Substitutions in an antibody Fv designed against 6-carboxy-5,6,7,8-tetrahydropterin synthase

A protein surface that mixes acidic, basic and nonpolar side chains poses a chemical problem: a binder must cover the nonpolar atoms while compensating any charges it removes from water. The site considered here, formed mainly by helices and loops of bacterial 6-carboxy-5,6,7,8-tetrahydropterin synthase, is such a surface. All structures and binding effects described are computed, and none comes from experiment.

The target sequence is: MNGLNHLRSTVVYKISATVSFAAAHNLRGYEGACEQLHGHNWLVKATLATEKLNTVGIAYDFKKLKQKLNDIIDRFDHQFLNQIPPFDQQLNPTSENLAHYIFTELAKKLPPHIQVFSIEVGESHKYTATYQP

The starting Fv is: VH: DVQLQESGPSLVKPSQTLSLTCSVTGDSISRRVWSWIRKFPGNRLEYMGYVYTEDIIYYNPSLKSRISITRDTSKNQYYLDLNSVTTEDTATYYCANYLGDYWGQGTLVTVSA VL: DIVLTQSPATLSVTPGNSVSLSCRASQSILRDLHWYQQKSHESPRLLIKYANELESGIPSRFRGRGRGTRFRLSINSVETEDFGMYFCQQSFLDPDTFGGGTKLEIK

Modelled complex:
Amino acid sequence: MNGLNHLRSTVVYKISATVSFAAAHNLRGYEGACEQLHGHNWLVKATLATEKLNTVGIAYDFKKLKQKLNDIIDRFDHQFLNQIPPFDQQLNPTSENLAHYIFTELAKKLPPHIQVFSIEVGESHKYTATYQP
Amino acid sequence: DVQLQESGPSLVKPSQTLSLTCSVTGDSISRRVWSWIRKFPGNRLEYMGYVYTEDIIYYNPSLKSRISITRDTSKNQYYLDLNSVTTEDTATYYCANYLGDYWGQGTLVTVSA
Amino acid sequence: DIVLTQSPATLSVTPGNSVSLSCRASQSILRDLHWYQQKSHESPRLLIKYANELESGIPSRFRGRGRGTRFRLSINSVETEDFGMYFCQQSFLDPDTFGGGTKLEIK
């Protein structure tokens, strides 16, 4: 009667929010149009994961998530990314590198029971890069 | 009821490697960014670095590649190695979650001949 | 590195009075400034994150404010348990840095 049933899986809740910023960049050492300075409306989607809900049944407050994302990206808004750390030296401000950076910075800002699941960064809705470890 | 405990030697000779362990209970270390911070005599705090995943590790450039921070999720521990210590590395060493409420009690490490 | 300058170095106060502690950054850090208390023989205790977000379990007499380069921690009606060291930390640019501290002591 208590045979080899699998251990009960804990339910994982995921929530996401999208924020945007406008910034210019170029890709150092790239052959092509992307080496010239150009601007985008960058889209950033963060997905969080947790096994816990609070007493009112929410995983994490969406306002808090958007605030933390904006705290990370506000340094880039209306800027030339190649002049803003960590992109002001050798690291190119690609969608991939932005996703990795934002993932790291968001993970540093979240409470202990909330994990960053993924960060998706796009220069448009059509093309995105995702960092998910 | 997350708890952190530093362990390791309290006395290290110059030029040796300082090795400390942070043991974490009450939560999985895979869920957080974990820091090492030290406090020198005279109340100066220095942020040494953090580990989150094997791909997300940071070391303070002031430590000039002498530092290594690693983790072992199966033991729920993370580690500090600081090579080639001098008397200027004498400090109280803390493990802590990054920007969080959970700190170890701290361990005083004296570097002396 | 971003330098955080805390003032005054020592602040003497009679319990019941209010105080304000200052932290100034060498460049704008937006609101990425955090406050810790450390009493003798204890580990640091996080009071406030991101300039003004009071941590759970911290008395409401603690209040933070500021943005950019100038930040303050206020303690309304100081209690005897509030005496100790106070540090600010910035998380805007790696490496994180700490201020030199303000010692809050009984007058």

Binder residues carry H: or L: for the heavy or light chain, and target residues have no prefix. Numbering is sequential along each chain and follows no antibody scheme. Each variant is made from, and compared with, the baseline, meaning the best design so far.

The substitution L:p.Leu93Arg replaces a CDR-L3 leucine that has no stable contact with the target. Predicted affinity decreases, and the starting design remains the baseline. The variant cannot be placed reliably, so its contacts are unknown, but a long cationic side chain may suit this position poorly.

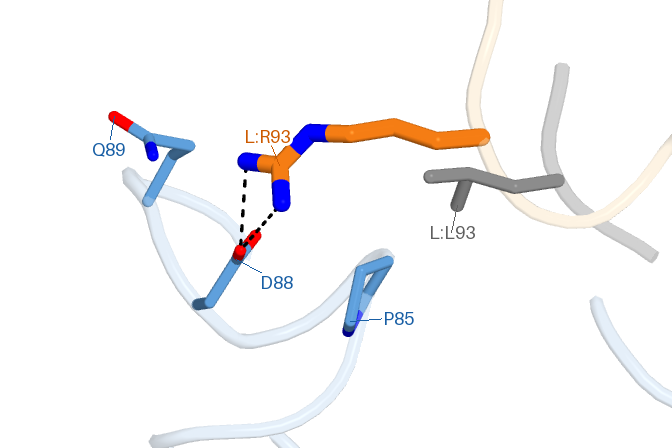
L:p.Leu93Arg is shown with the old side chain in gray, the new one in orange, and target Pro85, Asp88 and Gln89 in blue. Only one of the repeated predictions is pictured each time, with dashes for its possible hydrogen bonds; the description keeps to bonds found in a majority of the models.

In CDR-H3, H:p.Asp101Glu lengthens an acidic residue that makes no persistent target contact. The change is computed to be favorable and enters the baseline. The glutamate makes no persistent contact either, so the contacts leave the gain unexplained.

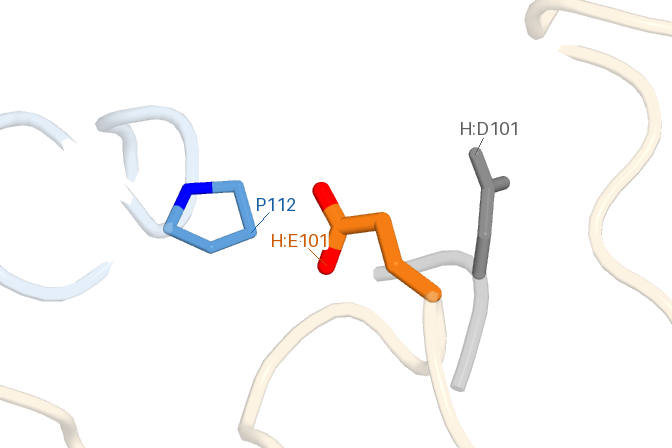
H:p.Asp101Glu is shown with target Pro112.

H:p.Leu99Trp replaces a CDR-H3 leucine that grazes Lys108, while L:p.Arg31Ser replaces a CDR-L1 arginine that lies against Asp71 and forms a salt bridge with it. Predicted affinity decreases sharply, and neither is kept. No dependable binding geometry emerges. The bulky indole, the loss of the ion pair, or both could be responsible.

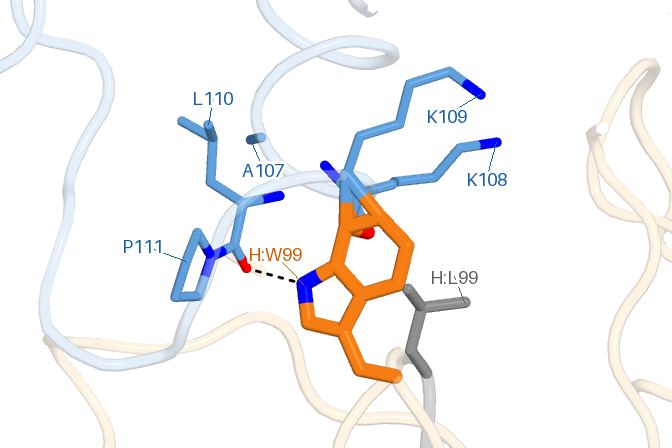
H:p.Leu99Trp is shown with the target segment from Ala107 to Pro111.

The next variant combines H:p.Tyr52Asn in CDR-H2 with H:p.Tyr102Thr in CDR-H3. The former tyrosine rests against Phe103 and Ala107, and the latter just reaches Pro112. The pair is computed to be strongly unfavorable and is discarded. Its placement is uncertain, although a small amide plausibly cannot replace an aromatic ring on that nonpolar patch. The threonine may also contribute.

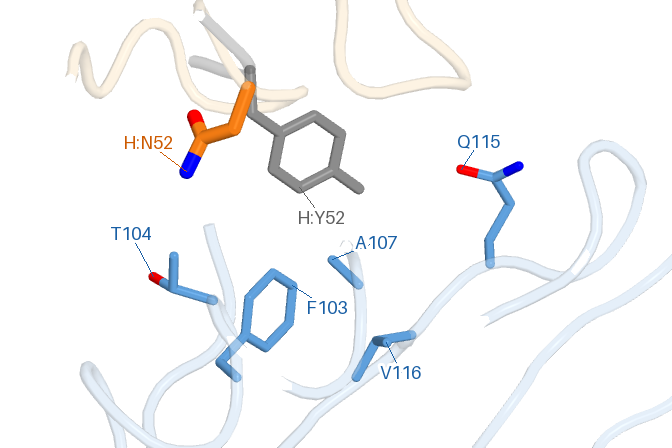
H:p.Tyr52Asn is overlaid on the baseline pose with target Phe103, Thr104, Ala107, Gln115 and Val116.

H:p.Asp55Ser alters a CDR-H2 residue in light contact with His100 and Tyr131, and L:p.Leu30Gly alters a CDR-L1 residue that brushes Asp71 and Asp74. A large decrease in predicted affinity leaves the baseline as it is. There is no reliable model of the complex, and such marginal contacts hardly explain the loss. Added loop flexibility from glycine is one possibility.

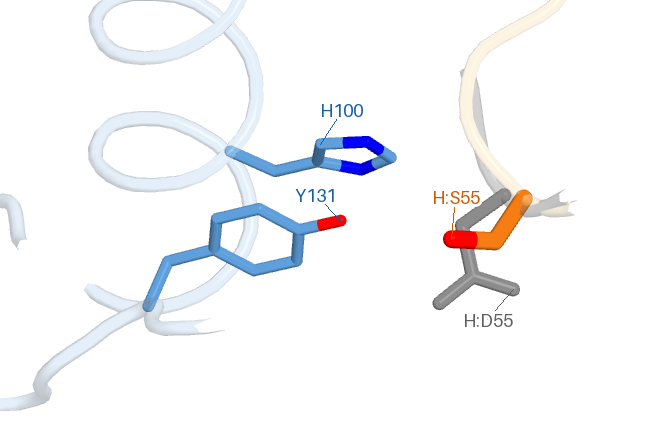
H:p.Asp55Ser is shown with target His100 and Tyr131.

Two leucines change in H:p.Leu99Lys with L:p.Leu93Val. In the current baseline, H:Leu99 skims Lys108 and L:Leu93 sits against Pro85. Predicted affinity increases greatly, and both substitutions are carried forward. L:Val93 keeps the Pro85 contact, while H:Lys99 lightly touches the stretch from Lys108 to Pro111. Elsewhere, H:Arg31 moves its packing from Gln115 to Pro112, L:Asp32 is no longer near the like-charged Asp71, and L:Tyr50 leaves Lys109. Lysine may suit the exposed carbonyl oxygens where the target helix ends, and reduced repulsion may help, but neither substitution can be credited alone.

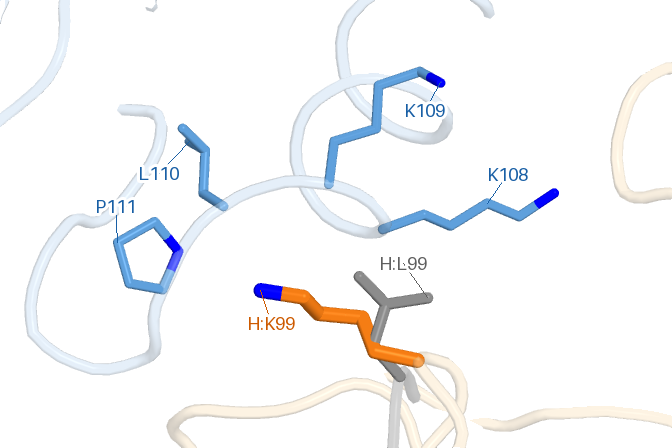
H:p.Leu99Lys is shown with target Lys108, Lys109, Leu110 and Pro111.

H:p.Lys99Asn exchanges that lysine at the helix end for an amide. It comes with L:p.Asp94Glu, at a CDR-L3 aspartate that pairs with Lys108 and lies near Glu105. The combination is computed to be highly unfavorable and is not retained. H:Asn99 forms a hydrogen bond to the Leu110 backbone, and L:Glu94 keeps both charged neighbors. Among other rearrangements, H:Tyr50 loses its hydrogen bond to Lys108, L:Val93 leaves Pro85, and L:Asp32 again approaches Asp71. These costs may outweigh the contacts gained.

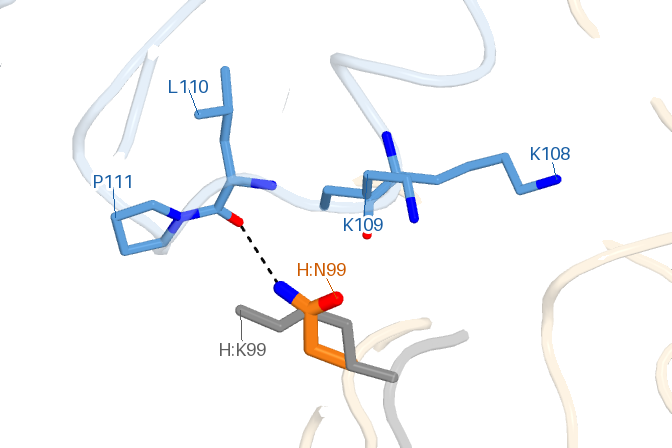
H:p.Lys99Asn is shown with target residues Lys108 to Pro111.

The single substitution H:p.Val33Ala shortens a CDR-H1 side chain that lies against Lys108. Predicted affinity decreases steeply, so valine stays. Although the new contacts cannot be assigned, alanine is probably too small to cover the hydrocarbon portion of the target lysine.

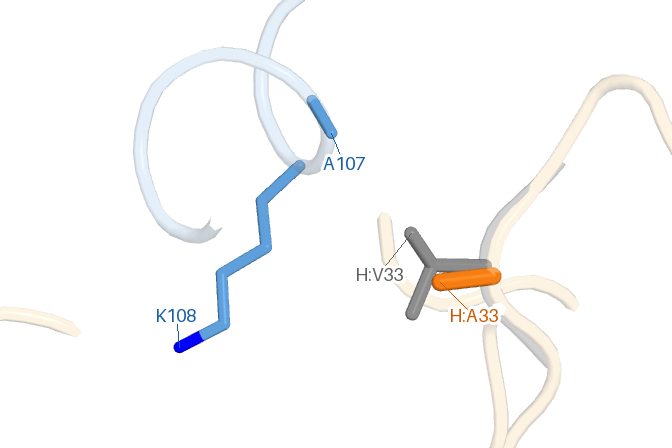
H:p.Val33Ala is overlaid on the baseline pose with target Ala107 and Lys108.

With H:p.Tyr52Asp, a carboxylate replaces the ring that now contacts Ala107 and hydrogen bonds to Gln115. This is computed to be strongly unfavorable, and the baseline stands. The binding mode is unresolved. As with asparagine here, a short polar group seems a poor match for nonpolar surface, and this time the effect belongs to one position.

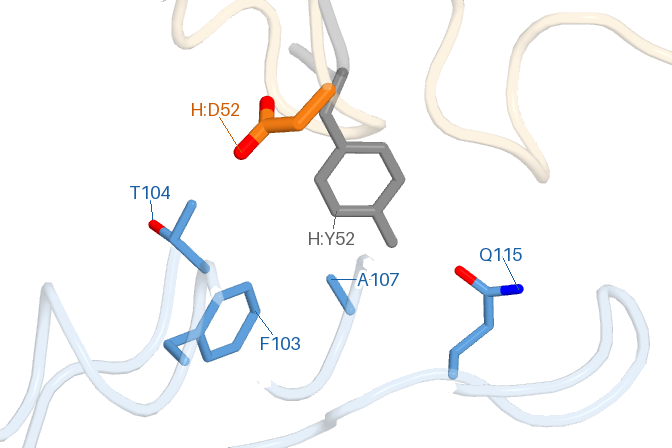
H:p.Tyr52Asp is overlaid on the baseline pose with target Phe103, Thr104, Ala107 and Gln115.

H:p.Arg32Tyr changes a CDR-H1 residue resting on Pro112, and L:p.Asp94Gln neutralizes the aspartate that pairs with Lys108 near Glu105. Together they greatly decrease predicted affinity and are dropped. The model gives no trustworthy orientation. Losing the salt bridge may cost more than relieving the repulsion returns, though the tyrosine's effect cannot be separated.

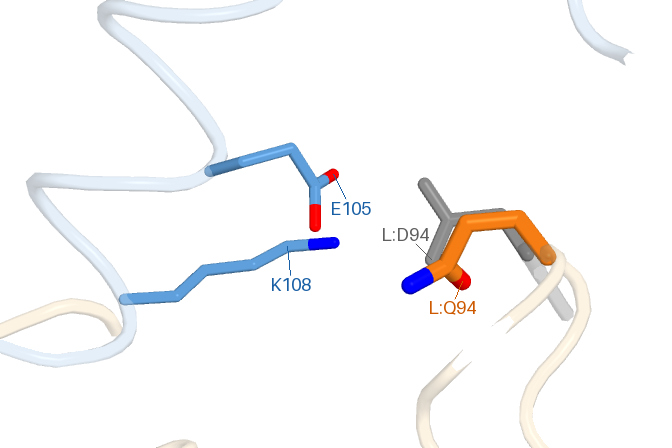
L:p.Asp94Gln is overlaid on the baseline pose with target Glu105 and Lys108.

Another variant joins H:p.Val33Gln, at the valine touching Lys108, with L:p.Asp32Tyr, at a CDR-L1 aspartate now salt-bridged to Arg75. It is computed to be very unfavorable and is set aside. With no well-defined complex to inspect, the likely causes are a polar amide at a packing position and the removal of an acid facing basic residues.

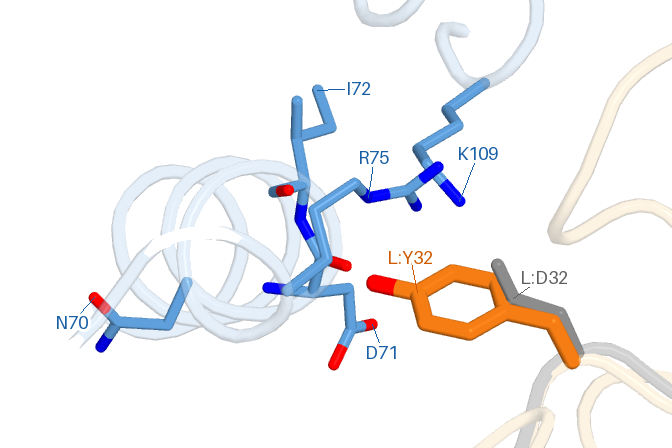
L:p.Asp32Tyr is overlaid on the baseline pose with target Asn70, Asp71, Ile72, Arg75 and Lys109.

The same residues, contacting Lys108 and Arg75 respectively, change in H:p.Val33Phe with L:p.Asp32Glu. Predicted affinity increases, and this variant becomes the baseline. H:Phe33 spans Thr104, Ala107 and Lys108, while H:Tyr50 gives up its contact with Thr104. L:Glu32 forms its salt bridge with Lys109 instead of Arg75. Broader nonpolar coverage of the helix and a longer reach for the negative charge could each contribute.

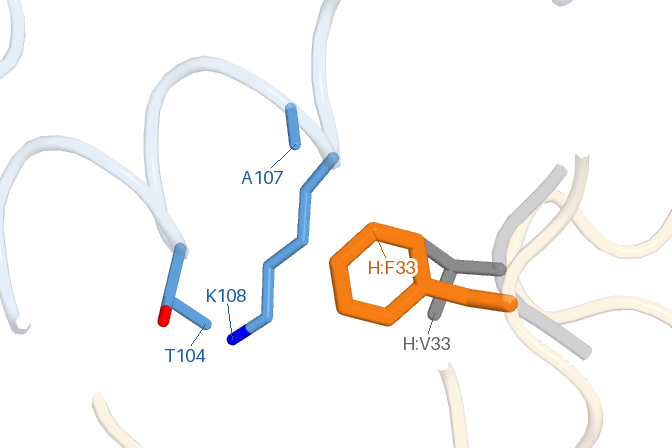
H:p.Val33Phe is shown with target Thr104, Ala107 and Lys108.

H:p.Tyr50Met replaces a CDR-H2 tyrosine that both flanks and hydrogen bonds to Lys108, and L:p.Leu30Tyr replaces a leucine grazing Asp71. The result is a large decrease in predicted affinity, and neither is adopted. The variant's position on the target is uncertain. Methionine lacks the hydroxyl for that hydrogen bond, which may matter, but the light-chain tyrosine could also fit poorly.

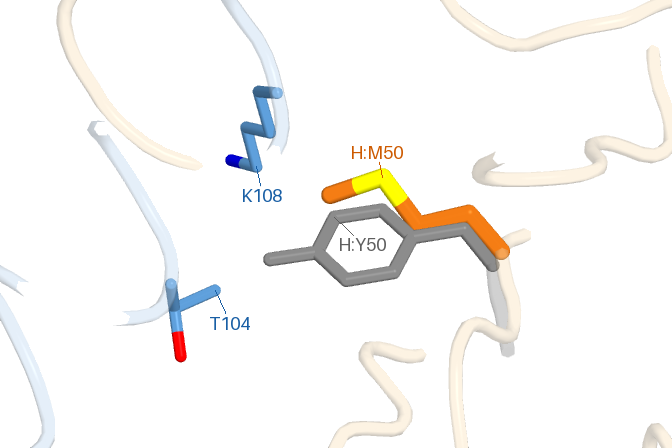
H:p.Tyr50Met is shown with target Thr104 and Lys108.

H:p.Arg32Asp is paired with H:p.Lys99Pro. The arginine lies on Pro112, and the lysine by now runs along Lys109 and hydrogen bonds to the Leu110 backbone. The variant is computed to be strongly unfavorable, leaving the baseline intact. H:Asp32 only brushes Pro112, H:Pro99 has no lasting contact, the Fv shifts, and L:Val93 loses Pro85. Both new side chains probably lack the necessary reach, and proline may also reshape CDR-H3.

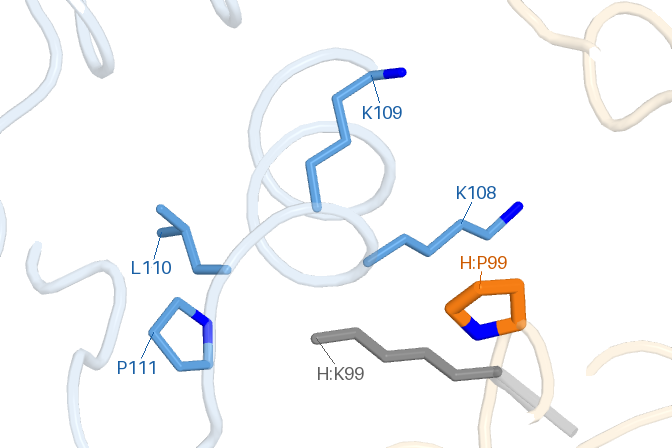
H:p.Lys99Pro is shown with target Lys108, Lys109, Leu110 and Pro111.

H:p.Glu54Ala in CDR-H2 and L:p.Asn52Thr in CDR-L2 alter residues with no consistent target contact. Predicted affinity is essentially unchanged, and the baseline is kept. Neither new residue engages the target, which probably explains the tolerance.

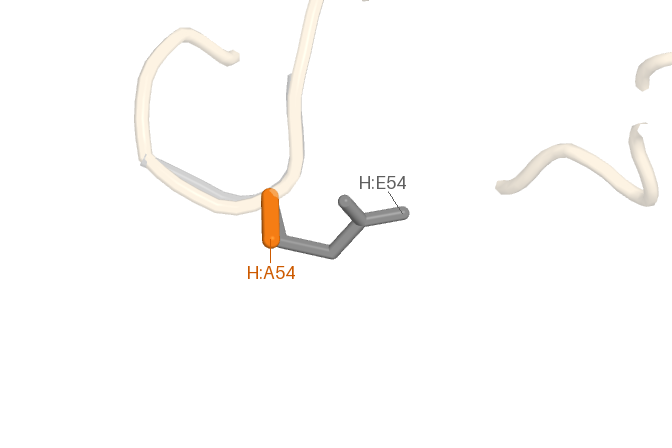
H:p.Glu54Ala is shown with no target residue near enough to draw.

The best design overall carries H:p.Val33Phe, H:p.Leu99Lys, H:p.Asp101Glu, L:p.Asp32Glu and L:p.Leu93Val. Its predicted affinity is far higher than that of the starting Fv, and its interface is modelled with confidence.

Its sequence is: VH: DVQLQESGPSLVKPSQTLSLTCSVTGDSISRRFWSWIRKFPGNRLEYMGYVYTEDIIYYNPSLKSRISITRDTSKNQYYLDLNSVTTEDTATYYCANYKGEYWGQGTLVTVSA VL: DIVLTQSPATLSVTPGNSVSLSCRASQSILRELHWYQQKSHESPRLLIKYANELESGIPSRFRGRGRGTRFRLSINSVETEDFGMYFCQQSFVDPDTFGGGTKLEIK

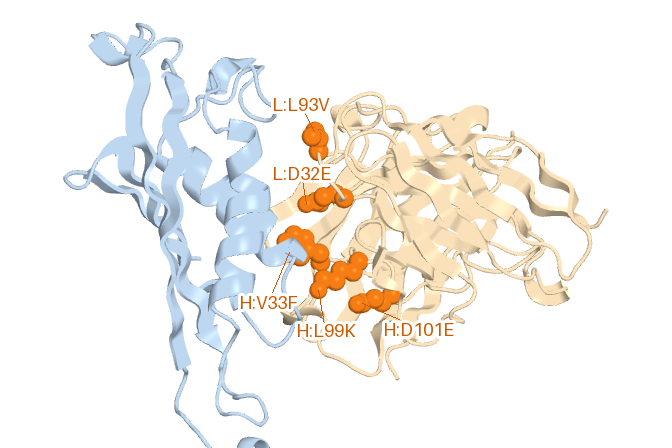
The final complex is shown with the target in pale blue, the binder in pale orange, and side chains that differ from the start as orange spheres.

The predictions favor a binder that surrounds target Lys108, with aromatic packing from H:Phe33, H:Tyr50 and H:Tyr98, a hydrogen bond from H:Tyr50, and a short carboxylate at L:Asp94. H:Tyr52 and H:Ile56 cover the adjoining surface of Phe103, Thor104 and Ala107. Long basic side chains appear to suit the helix end and following loop, where H:Lys99 meets the Leu110 backbone and H:Arg31 and H:Arg32 lie on Pro112. The light chain adds an acid, L:Glu32, for Lys109, an aromatic residue, L:Phe92, against Arg75, and a compact nonpolar group, L:Val93, on Pro85. H:Glu101 is favored without an evident contact.

The clearest changes to avoid, each computed to be unfavorable alone, are alanine at H:33, aspartate at H:52 and arginine at L:93. Paired substitutions argue less directly against removing the acids at L:32 and L:94 or replacing H:Arg32, H:Tyr50, H:Lys99 or L:Leu30. A new hydrogen bond does not ensure higher predicted affinity when contacts elsewhere are disturbed.